# Questions on a nanobody and a HigA2-like helix-turn-helix protein

The target is a HigA2-like helix-turn-helix domain-containing protein from Pseudomonas, and the binder is a nanobody.

Target sequence: MTESNQAFSSIWDALEDSPAEAENMRIRTSLMTAIRDFIEVRQLSQADAAQLFNVTQPRISELQRGKIDLFSVDRLINMLAQGGMHVEVSVKTAA

Starting nanobody sequence: QVQLVESGGGLVQAGGSLRLSCGASGTGFIIYEDGWYRQASGKQRELVASINFFGDTDYADSVKGRFTISRDNAKNTVYLQMNSLKPEDTAVYYCKADVYRSGSSYDYWGQGTQVTVSS

Folding the sequences together gives this model.
């Protein structure tokens, strides 16, 4: 993950009382960022991105505007797979 | 719960500057989108500027180039720097926060701060 992911991970640190929820949100942020980056690099229109990721155009708009509560990890993984991307997961002990 | 408190409003001469702040209090929540709205007497509330957690900003055409929205995530505070103020910017300015808490999202509004620009 690049500079964008680090900036977003600091925002979720504020969920101090819900570390599991914070971890979930960091993962969602990373997956959403990956989709946004893909759209930008390929210069896809919202219509083309919707077709590629098998969702509606409003859904692409919501993702690009950061409406994180409308996306689950499950849905984001499915979108990435539809777009031809592979999600790799590694788990390590928290510091 | 989340409480939003605006500050920084007041009376200023045309051409002047003001900086509005909106601090969010409480714990256990994340603000994923902030906005400033304004309502002039007799008019509908309109969006002035917004910023999301990716850092994307959006501005009303009437304020582009004069106003800048920014956010300090560590302080849960959003700012609106208003430069080159005009009498038509006179309004009550409200901050709005789209908040994520406990698996759900909620919209919160501040009480508003008066900005008056005299010529």

Every structure and every effect on binding described here is computed, taken from a model's own scoring of the interface, and none is measured. Numbering runs sequentially along each chain.

1. Q: The starting nanobody is the reference. Its Asp56, in CDR2, forms a salt bridge with the target's helix residue Arg36. The edit is Asp56 to Leu. In which direction does it push predicted binding?
A: Downward. The model gives no trustworthy placement for Leu56, so its contacts cannot be read. Leucine carries no charge, so the likely reason is the loss of the partner to the target's Arg36. The reference stays as it was.

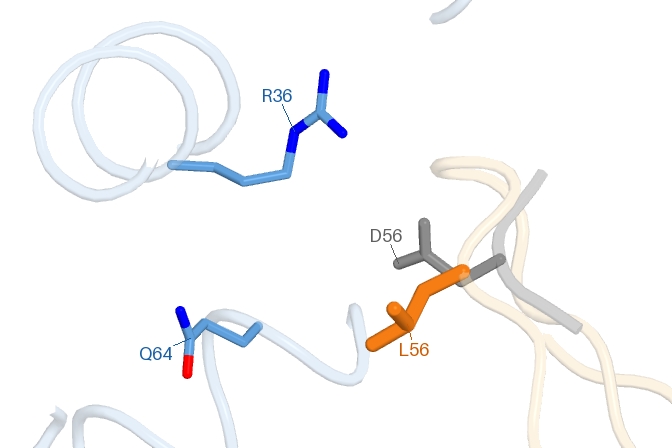
Asp56 to Leu in close-up, with the old side chain in gray, the new one in orange, and the target's Arg36 and Gln64 in blue. Only one of the repeated predictions is pictured each time, with dashes for its possible hydrogen bonds; the description keeps to bonds found in a majority of the models.

2. Q: Phe54, also in CDR2, lies against the target's Phe8, Met32, Arg36 and Gly66. The edit is Phe54 to Ile. When comparing with the reference, has the mutant improved its predicted binding to the target?
A: No, predicted binding has declined. The pose is too uncertain to show what Ile54 touches. Isoleucine is greasy but smaller and has no ring, so it probably covers this patch less well. The reference is unchanged.

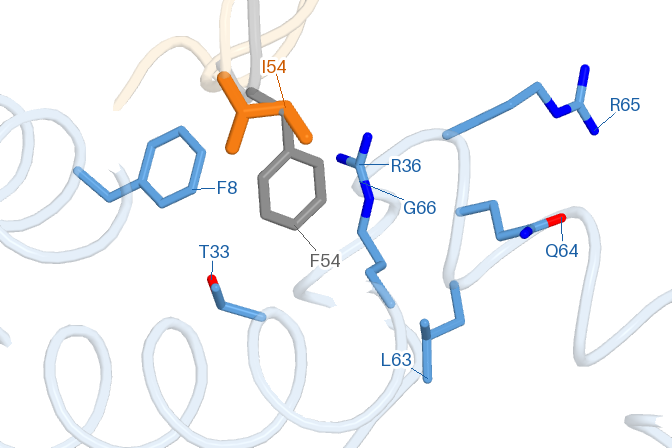
Phe54 to Ile, laid onto the earlier design's pose, near the target's Phe8, Arg36, Leu63 and Gly66.

3. Q: Gly28, in CDR1, has no side chain and only grazes the target's Ala14 and Leu15. The edit is Gly28 to Asp. Predict its consequence for target engagement.
A: Probably no change in engagement. Asp28 now rests on the target's Leu15 and Asp17, and its side chain hydrogen-bonds to the backbone of Glu16. It also brings a negative charge close to Asp17, which is negative too, and the binder's Phe53 loses its contact with Ile68. Gains and costs may cancel out. The edit is not kept.

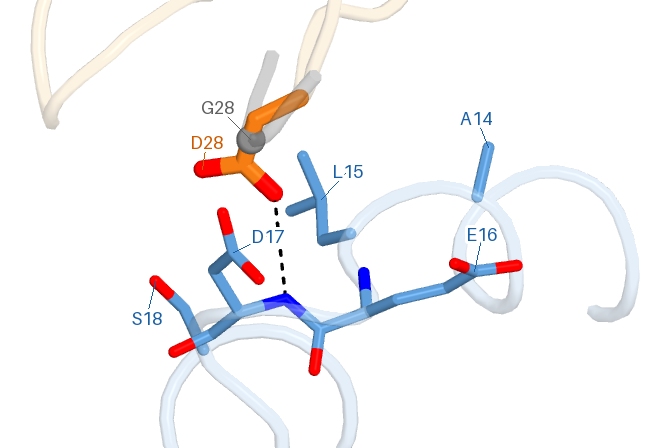
Gly28 to Asp, with the target's Leu15, Glu16 and Asp17 among the residues drawn.

4. Q: Phe54 is still in the reference, against the target's Phe8, Met32, Arg36 and Gly66. The edit is Phe54 to Arg. Does the mutant hold on to the target more tightly in the prediction?
A: Seemingly not; its grip loosens. No reliable position emerges for Arg54. The likely trouble is charge: arginine is positive, and so is the target's Arg36 beside it. The reference keeps Phe54.

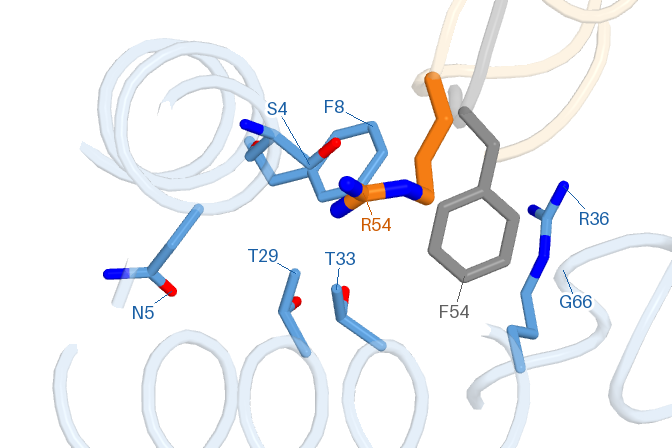
Phe54 to Arg, laid onto the earlier design's pose, near the target's Phe8, Thr29 and Arg36.

5. Q: Ile30, in CDR1, sits among the target's Ile11, Trp12, Ala14 and Leu15, a mostly nonpolar surface. The edit is Ile30 to Ser. In which direction does it push predicted binding?
A: Downward. The modelled complex is not dependable enough to list contacts for Ser30. Serine is small and polar, so it probably cannot replace the greasy contact isoleucine makes. The reference does not change.

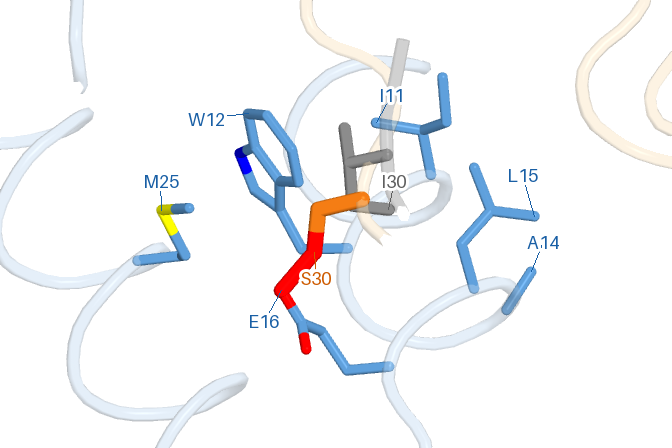
Ile30 to Ser, with the target's Ile11, Trp12, Ala14 and Leu15 among the residues drawn.

6. Q: Asn52, in CDR2, lies on the target's helix residue Arg65, and its side chain hydrogen-bonds to that residue's backbone. The edit is Asn52 to Ile. Compared with the reference, is predicted binding improved?
A: No, predicted binding is on a par. Ile52 still lies on Arg65, but the hydrogen bond is gone. Perhaps the contact that remains makes up for it. The reference keeps Asn52.

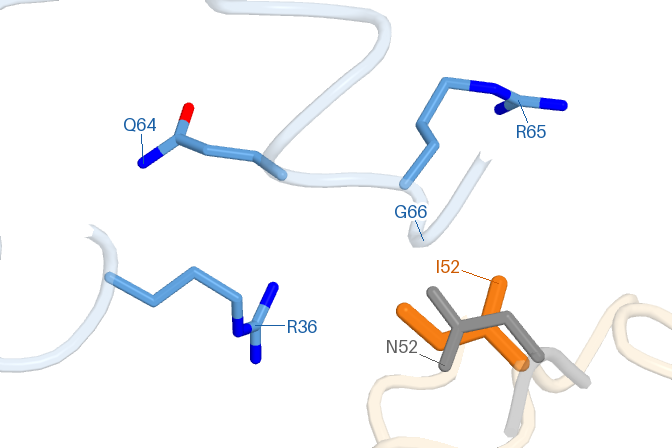
Asn52 to Ile, with the target's Gln64 and Arg65 among the residues drawn.

7. Q: Tyr32, in CDR1, rests on the target's loop residue Lys67 and hydrogen-bonds to Asp69. The edit is Tyr32 to Ser. Predict its consequence for target engagement.
A: Probably no change in engagement. Ser32 does no more than brush Arg65, Gly66 and Lys67. A large aromatic residue with a hydrogen bond gives way to a tiny one at no clear cost, which suggests that Tyr32 contributes little here. The edit is not adopted.

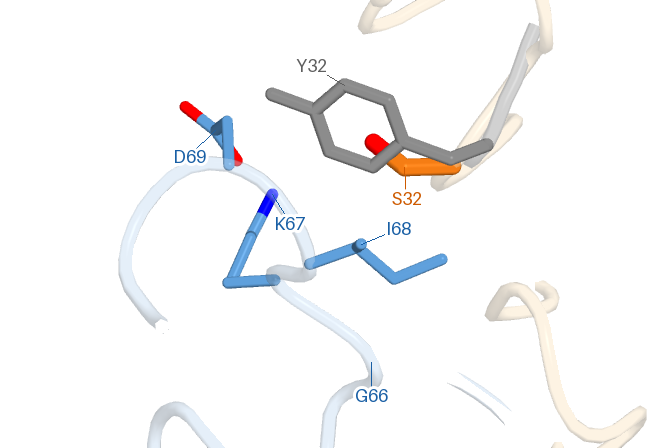
Tyr32 to Ser, near the target's Gly66, Lys67 and Asp69.

8. Q: Ser102, in CDR3, makes only a glancing contact with the target's Glu21. The edit is Ser102 to Leu. Does the mutant hold on to the target more tightly in the prediction?
A: Seemingly yes. Yet Leu102 itself has no steady contact with the target. Elsewhere, the backbones of the binder's Gly28 and the target's Ala14 now hydrogen-bond, and Tyr32 reaches Met25, while Ser105 loses its hydrogen bond to Asp69. These shifts do not clearly explain the gain. The edit is carried forward, so the reference now has Leu102.

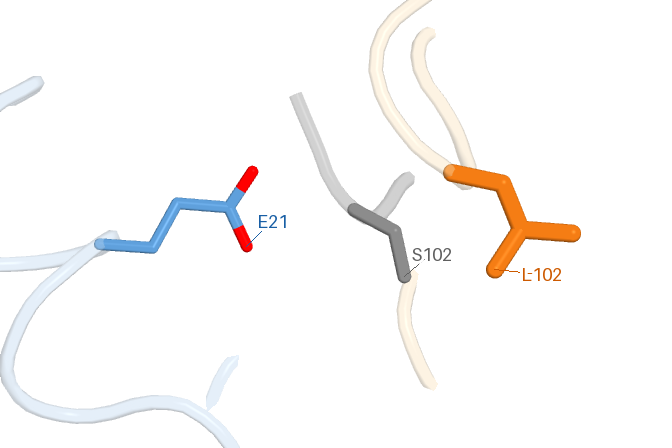
Ser102 to Leu, near the target's Glu21.

9. Q: In the new reference, Phe54 lies against the target's Thr29, Arg36 and Gly66. The edit is Phe54 to Met. In which direction does it push predicted binding?
A: Downward, and by a large margin. The model cannot place Met54 with any assurance. Methionine is nonpolar and fairly long but not aromatic, so the loss of the flat ring is a plausible cause. The reference stays with Phe54.

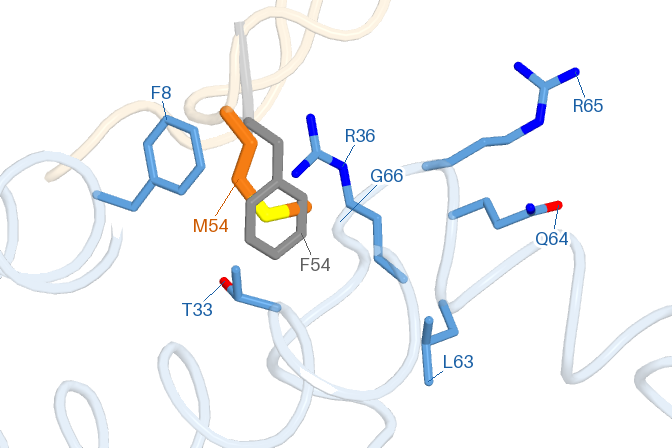
Phe54 to Met, with the target's Phe8, Arg36, Leu63 and Gly66 among the residues drawn.

10. Q: Ile30 now touches the target's Ile11, Trp12, Leu15 and Met25. The edit is Ile30 to Ser, this time alongside Leu102. When comparing with the reference, is the mutant's predicted binding any better?
A: No, predicted binding has declined, and steeply. Once more, the pose is too doubtful for Ser30's contacts to be read. A short polar side chain probably leaves these nonpolar target residues poorly covered. The reference keeps Ile30.

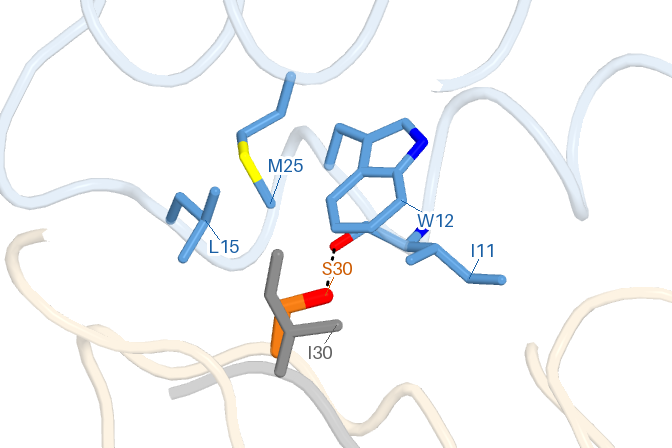
Ile30 to Ser in the Leu102 background, near the target's Ile11, Trp12, Leu15 and Met25.

11. Q: The same Ile30, with the same four target neighbors, is edited again: Ile30 to Lys. Predict the consequence for target engagement.
A: Probably much weaker engagement. Lys30 has no position that can be relied on. Lysine is long enough to reach, but its charge is a poor match for a nonpolar surface, which is the likely reason. The reference is unchanged.

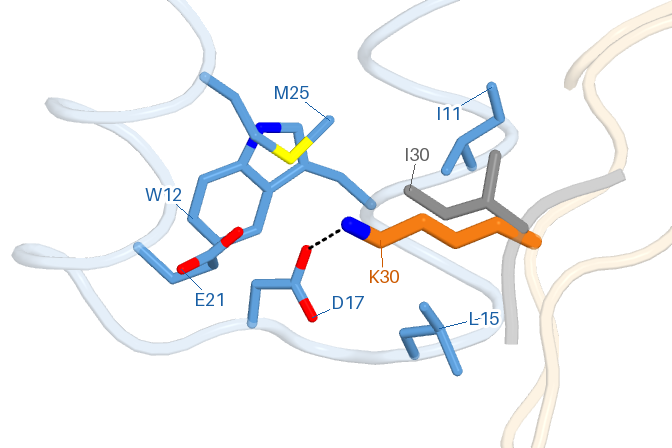
Ile30 to Lys, with the target's Ile11, Trp12, Leu15 and Met25 among the residues drawn.

12. Q: Phe54 lies against the target's Thr29, Arg36 and Gly66. The edit is Phe54 to Trp. Does the mutant hold on to the target more tightly in the prediction?
A: Seemingly yes. Trp54 covers Phe8, Thr29, Met32, Arg36, Gln64, Arg65, Gly66 and Ile68, and its side chain hydrogen-bonds to the backbone of Leu63 and Gln64. The binder's Tyr32 and Tyr100 also meet Trp12, though Ile30 and Tyr32 leave Met25 and the Gly28 backbone bond is lost. A larger aromatic side chain that can also hydrogen-bond probably suits this patch. The edit is carried forward: the reference now has Leu102 and Trp54.

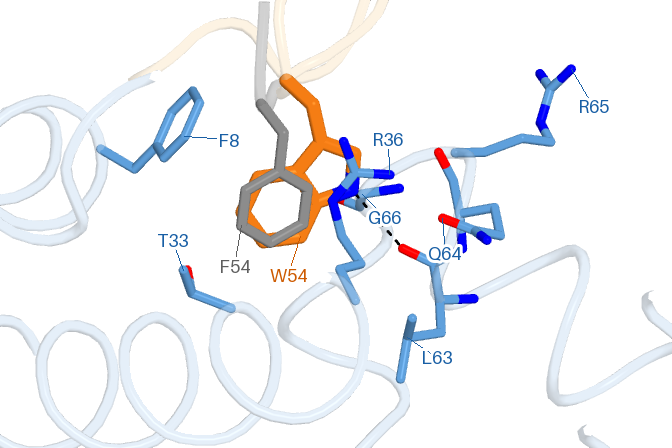
Phe54 to Trp, with the target's Phe8, Arg36, Leu63 and Gln64 among the residues drawn.

13. Q: Asn52 lies on the target's Arg65, and its side chain now hydrogen-bonds to the backbone of Gln64. The edit is Asn52 to Trp. In which direction does it push predicted binding?
A: Downward. Trp52 still lies on Arg65 but loses the hydrogen bond, and neighboring Trp54 gives up its own contact with Arg65. Since isoleucine here had left the prediction level in the earlier reference, tryptophan's bulk is a likelier culprit than the missing bond alone. The reference keeps Asn52.

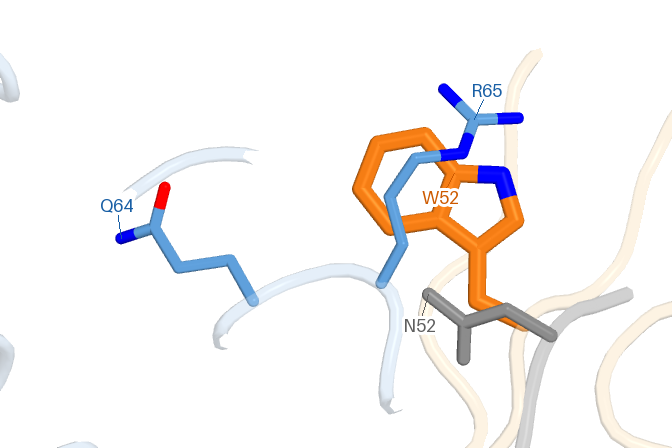
Asn52 to Trp, near the target's Gln64 and Arg65.

14. Q: Tyr100, in CDR3, touches the target's Trp12, Glu21, Met25 and Asp69, and hydrogen-bonds to Glu21. The edit is Tyr100 to His. Compared with the reference, does the mutant show improved predicted binding?
A: No, predicted binding has declined. His100 keeps the hydrogen bond to Glu21, adds one to Asp69 and touches Leu15, but it no longer meets Trp12. Tyr32 leaves Trp12 as well, and Trp54 leaves Ile68. Histidine's smaller, more polar ring may be a poorer partner for the nonpolar residues here. The reference keeps Tyr100.

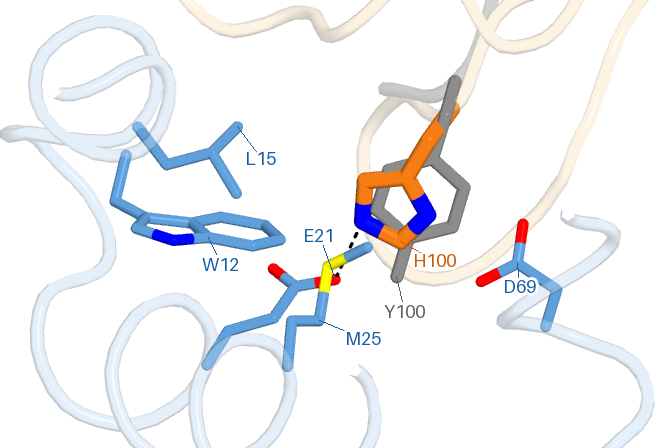
Tyr100 to His, near the target's Trp12, Glu21, Met25 and Asp69.

15. Q: Tyr32 now touches the target's Trp12, Lys67, Ile68 and Asp69, and its side chain hydrogen-bonds to both the backbone and the side chain of Asp69. The edit is Tyr32 to Leu. Predict its consequence for target engagement.
A: Probably stronger engagement. Leu32 touches only Trp12, while the binder's Ser105 regains a hydrogen bond to Asp69. With so many contacts gone, the list does not really account for the gain; a nonpolar side chain facing Trp12 may be part of it. The edit is carried forward, and the reference now has Leu102, Trp54 and Leu32.

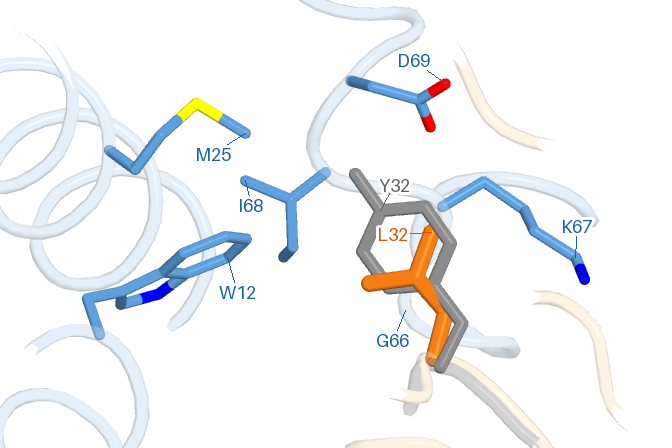
Tyr32 to Leu, with the target's Trp12, Lys67 and Asp69 among the residues drawn.

16. Q: Phe53, in CDR2, is surrounded by the target's Phe8, Ile11, Trp12, Thr29, Gly66 and Ile68. The edit is Phe53 to Asp. Does the mutant hold on to the target more tightly in the prediction?
A: Seemingly not; its grip loosens greatly. Asp53 cannot be located with confidence. A small, negatively charged side chain is probably badly suited to such a greasy setting. The reference keeps Phe53.

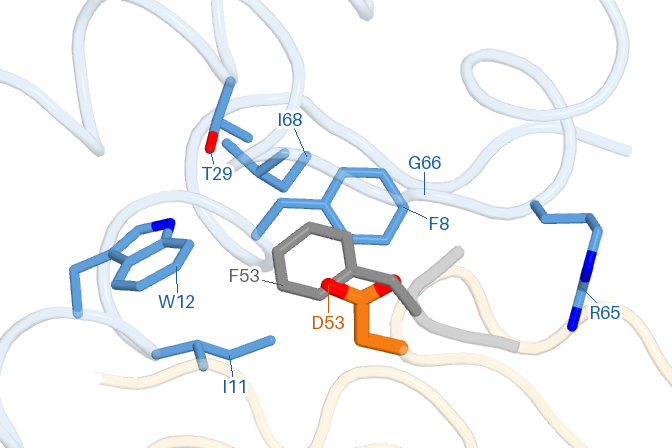
Phe53 to Asp, laid onto the earlier design's pose, near the target's Phe8, Ile11, Trp12 and Ile68.

17. Q: Trp54 lies against the target's Phe8, Thr29, Met32, Arg36, Gly66 and Ile68, and its side chain hydrogen-bonds to the backbone of Leu63 and Gln64. The edit is Trp54 to Tyr. In which direction does it push predicted binding?
A: Downward, and far. Tyr54 keeps Phe8, Arg36, Gly66 and the bond to Leu63's backbone, and touches Gln64 and Arg65. It loses Thr29, Met32, Ile68 and the bond to Gln64's backbone. Tyr100 also leaves Trp12, though the binder's Asn73 gains Ile11. Tyrosine's smaller ring system probably covers less of the patch. The reference keeps Trp54.

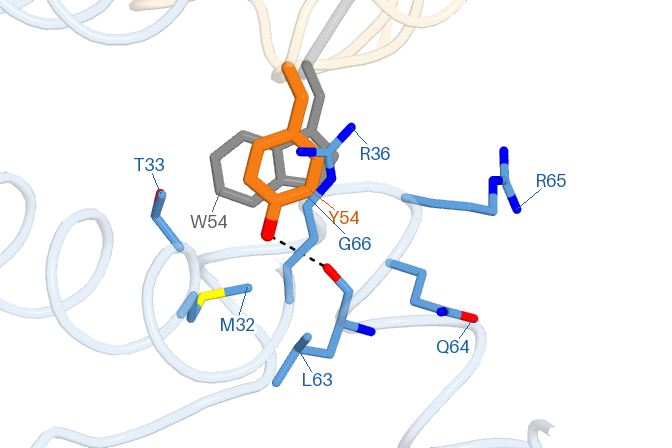
Trp54 to Tyr, with the target's Met32, Arg36, Leu63 and Gln64 among the residues drawn.

The best design overall is therefore the starting nanobody with Ser102 to Leu, Phe54 to Trp and Tyr32 to Leu. It is predicted to bind far better than the start, and the model is moderately confident in its interface.

Final nanobody sequence: QVQLVESGGGLVQAGGSLRLSCGASGTGFIILEDGWYRQASGKQRELVASINFWGDTDYADSVKGRFTISRDNAKNTVYLQMNSLKPEDTAVYYCKADVYRLGSSYDYWGQGTQVTVSS

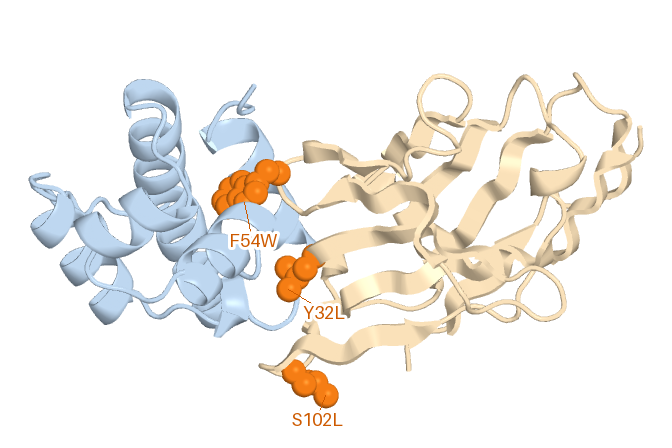
The whole final complex, with the target in pale blue, the nanobody in pale orange, and the side chains that differ from the start as orange spheres.

Q: What does this target want from a binder?
A: The predictions favor a greasy core with a few well-placed polar partners. Position 54 matters most clearly: it favors a large aromatic side chain, tryptophan above all, over the target's Phe8, Met32 and Arg36. Isoleucine, methionine and arginine all fall short of phenylalanine there, and tyrosine falls short of tryptophan. Position 30 favors a nonpolar side chain such as isoleucine against Ile11, Trp12 and Leu15; serine and lysine both fail. Position 53 favors phenylalanine over aspartate, the only alternative tried.

At position 56, a negative charge facing the target's Arg36 is favored over leucine. At position 100, tyrosine is favored over histidine, even though histidine keeps a hydrogen bond to Glu21. Position 52 tolerates isoleucine in the starting design but not tryptophan in a later one, so bulk there is best avoided.

Some lessons are less certain. Position 32 accepts serine without clear change in the starting design and gains from leucine later, so its tyrosine looks replaceable. Leucine at 102 helps for reasons the contacts do not show. Aspartate at 28 brings no benefit, perhaps because the target's Asp17 is close by. In general, the predictions advise against putting charge on the nonpolar patch, or positive charge beside Arg36.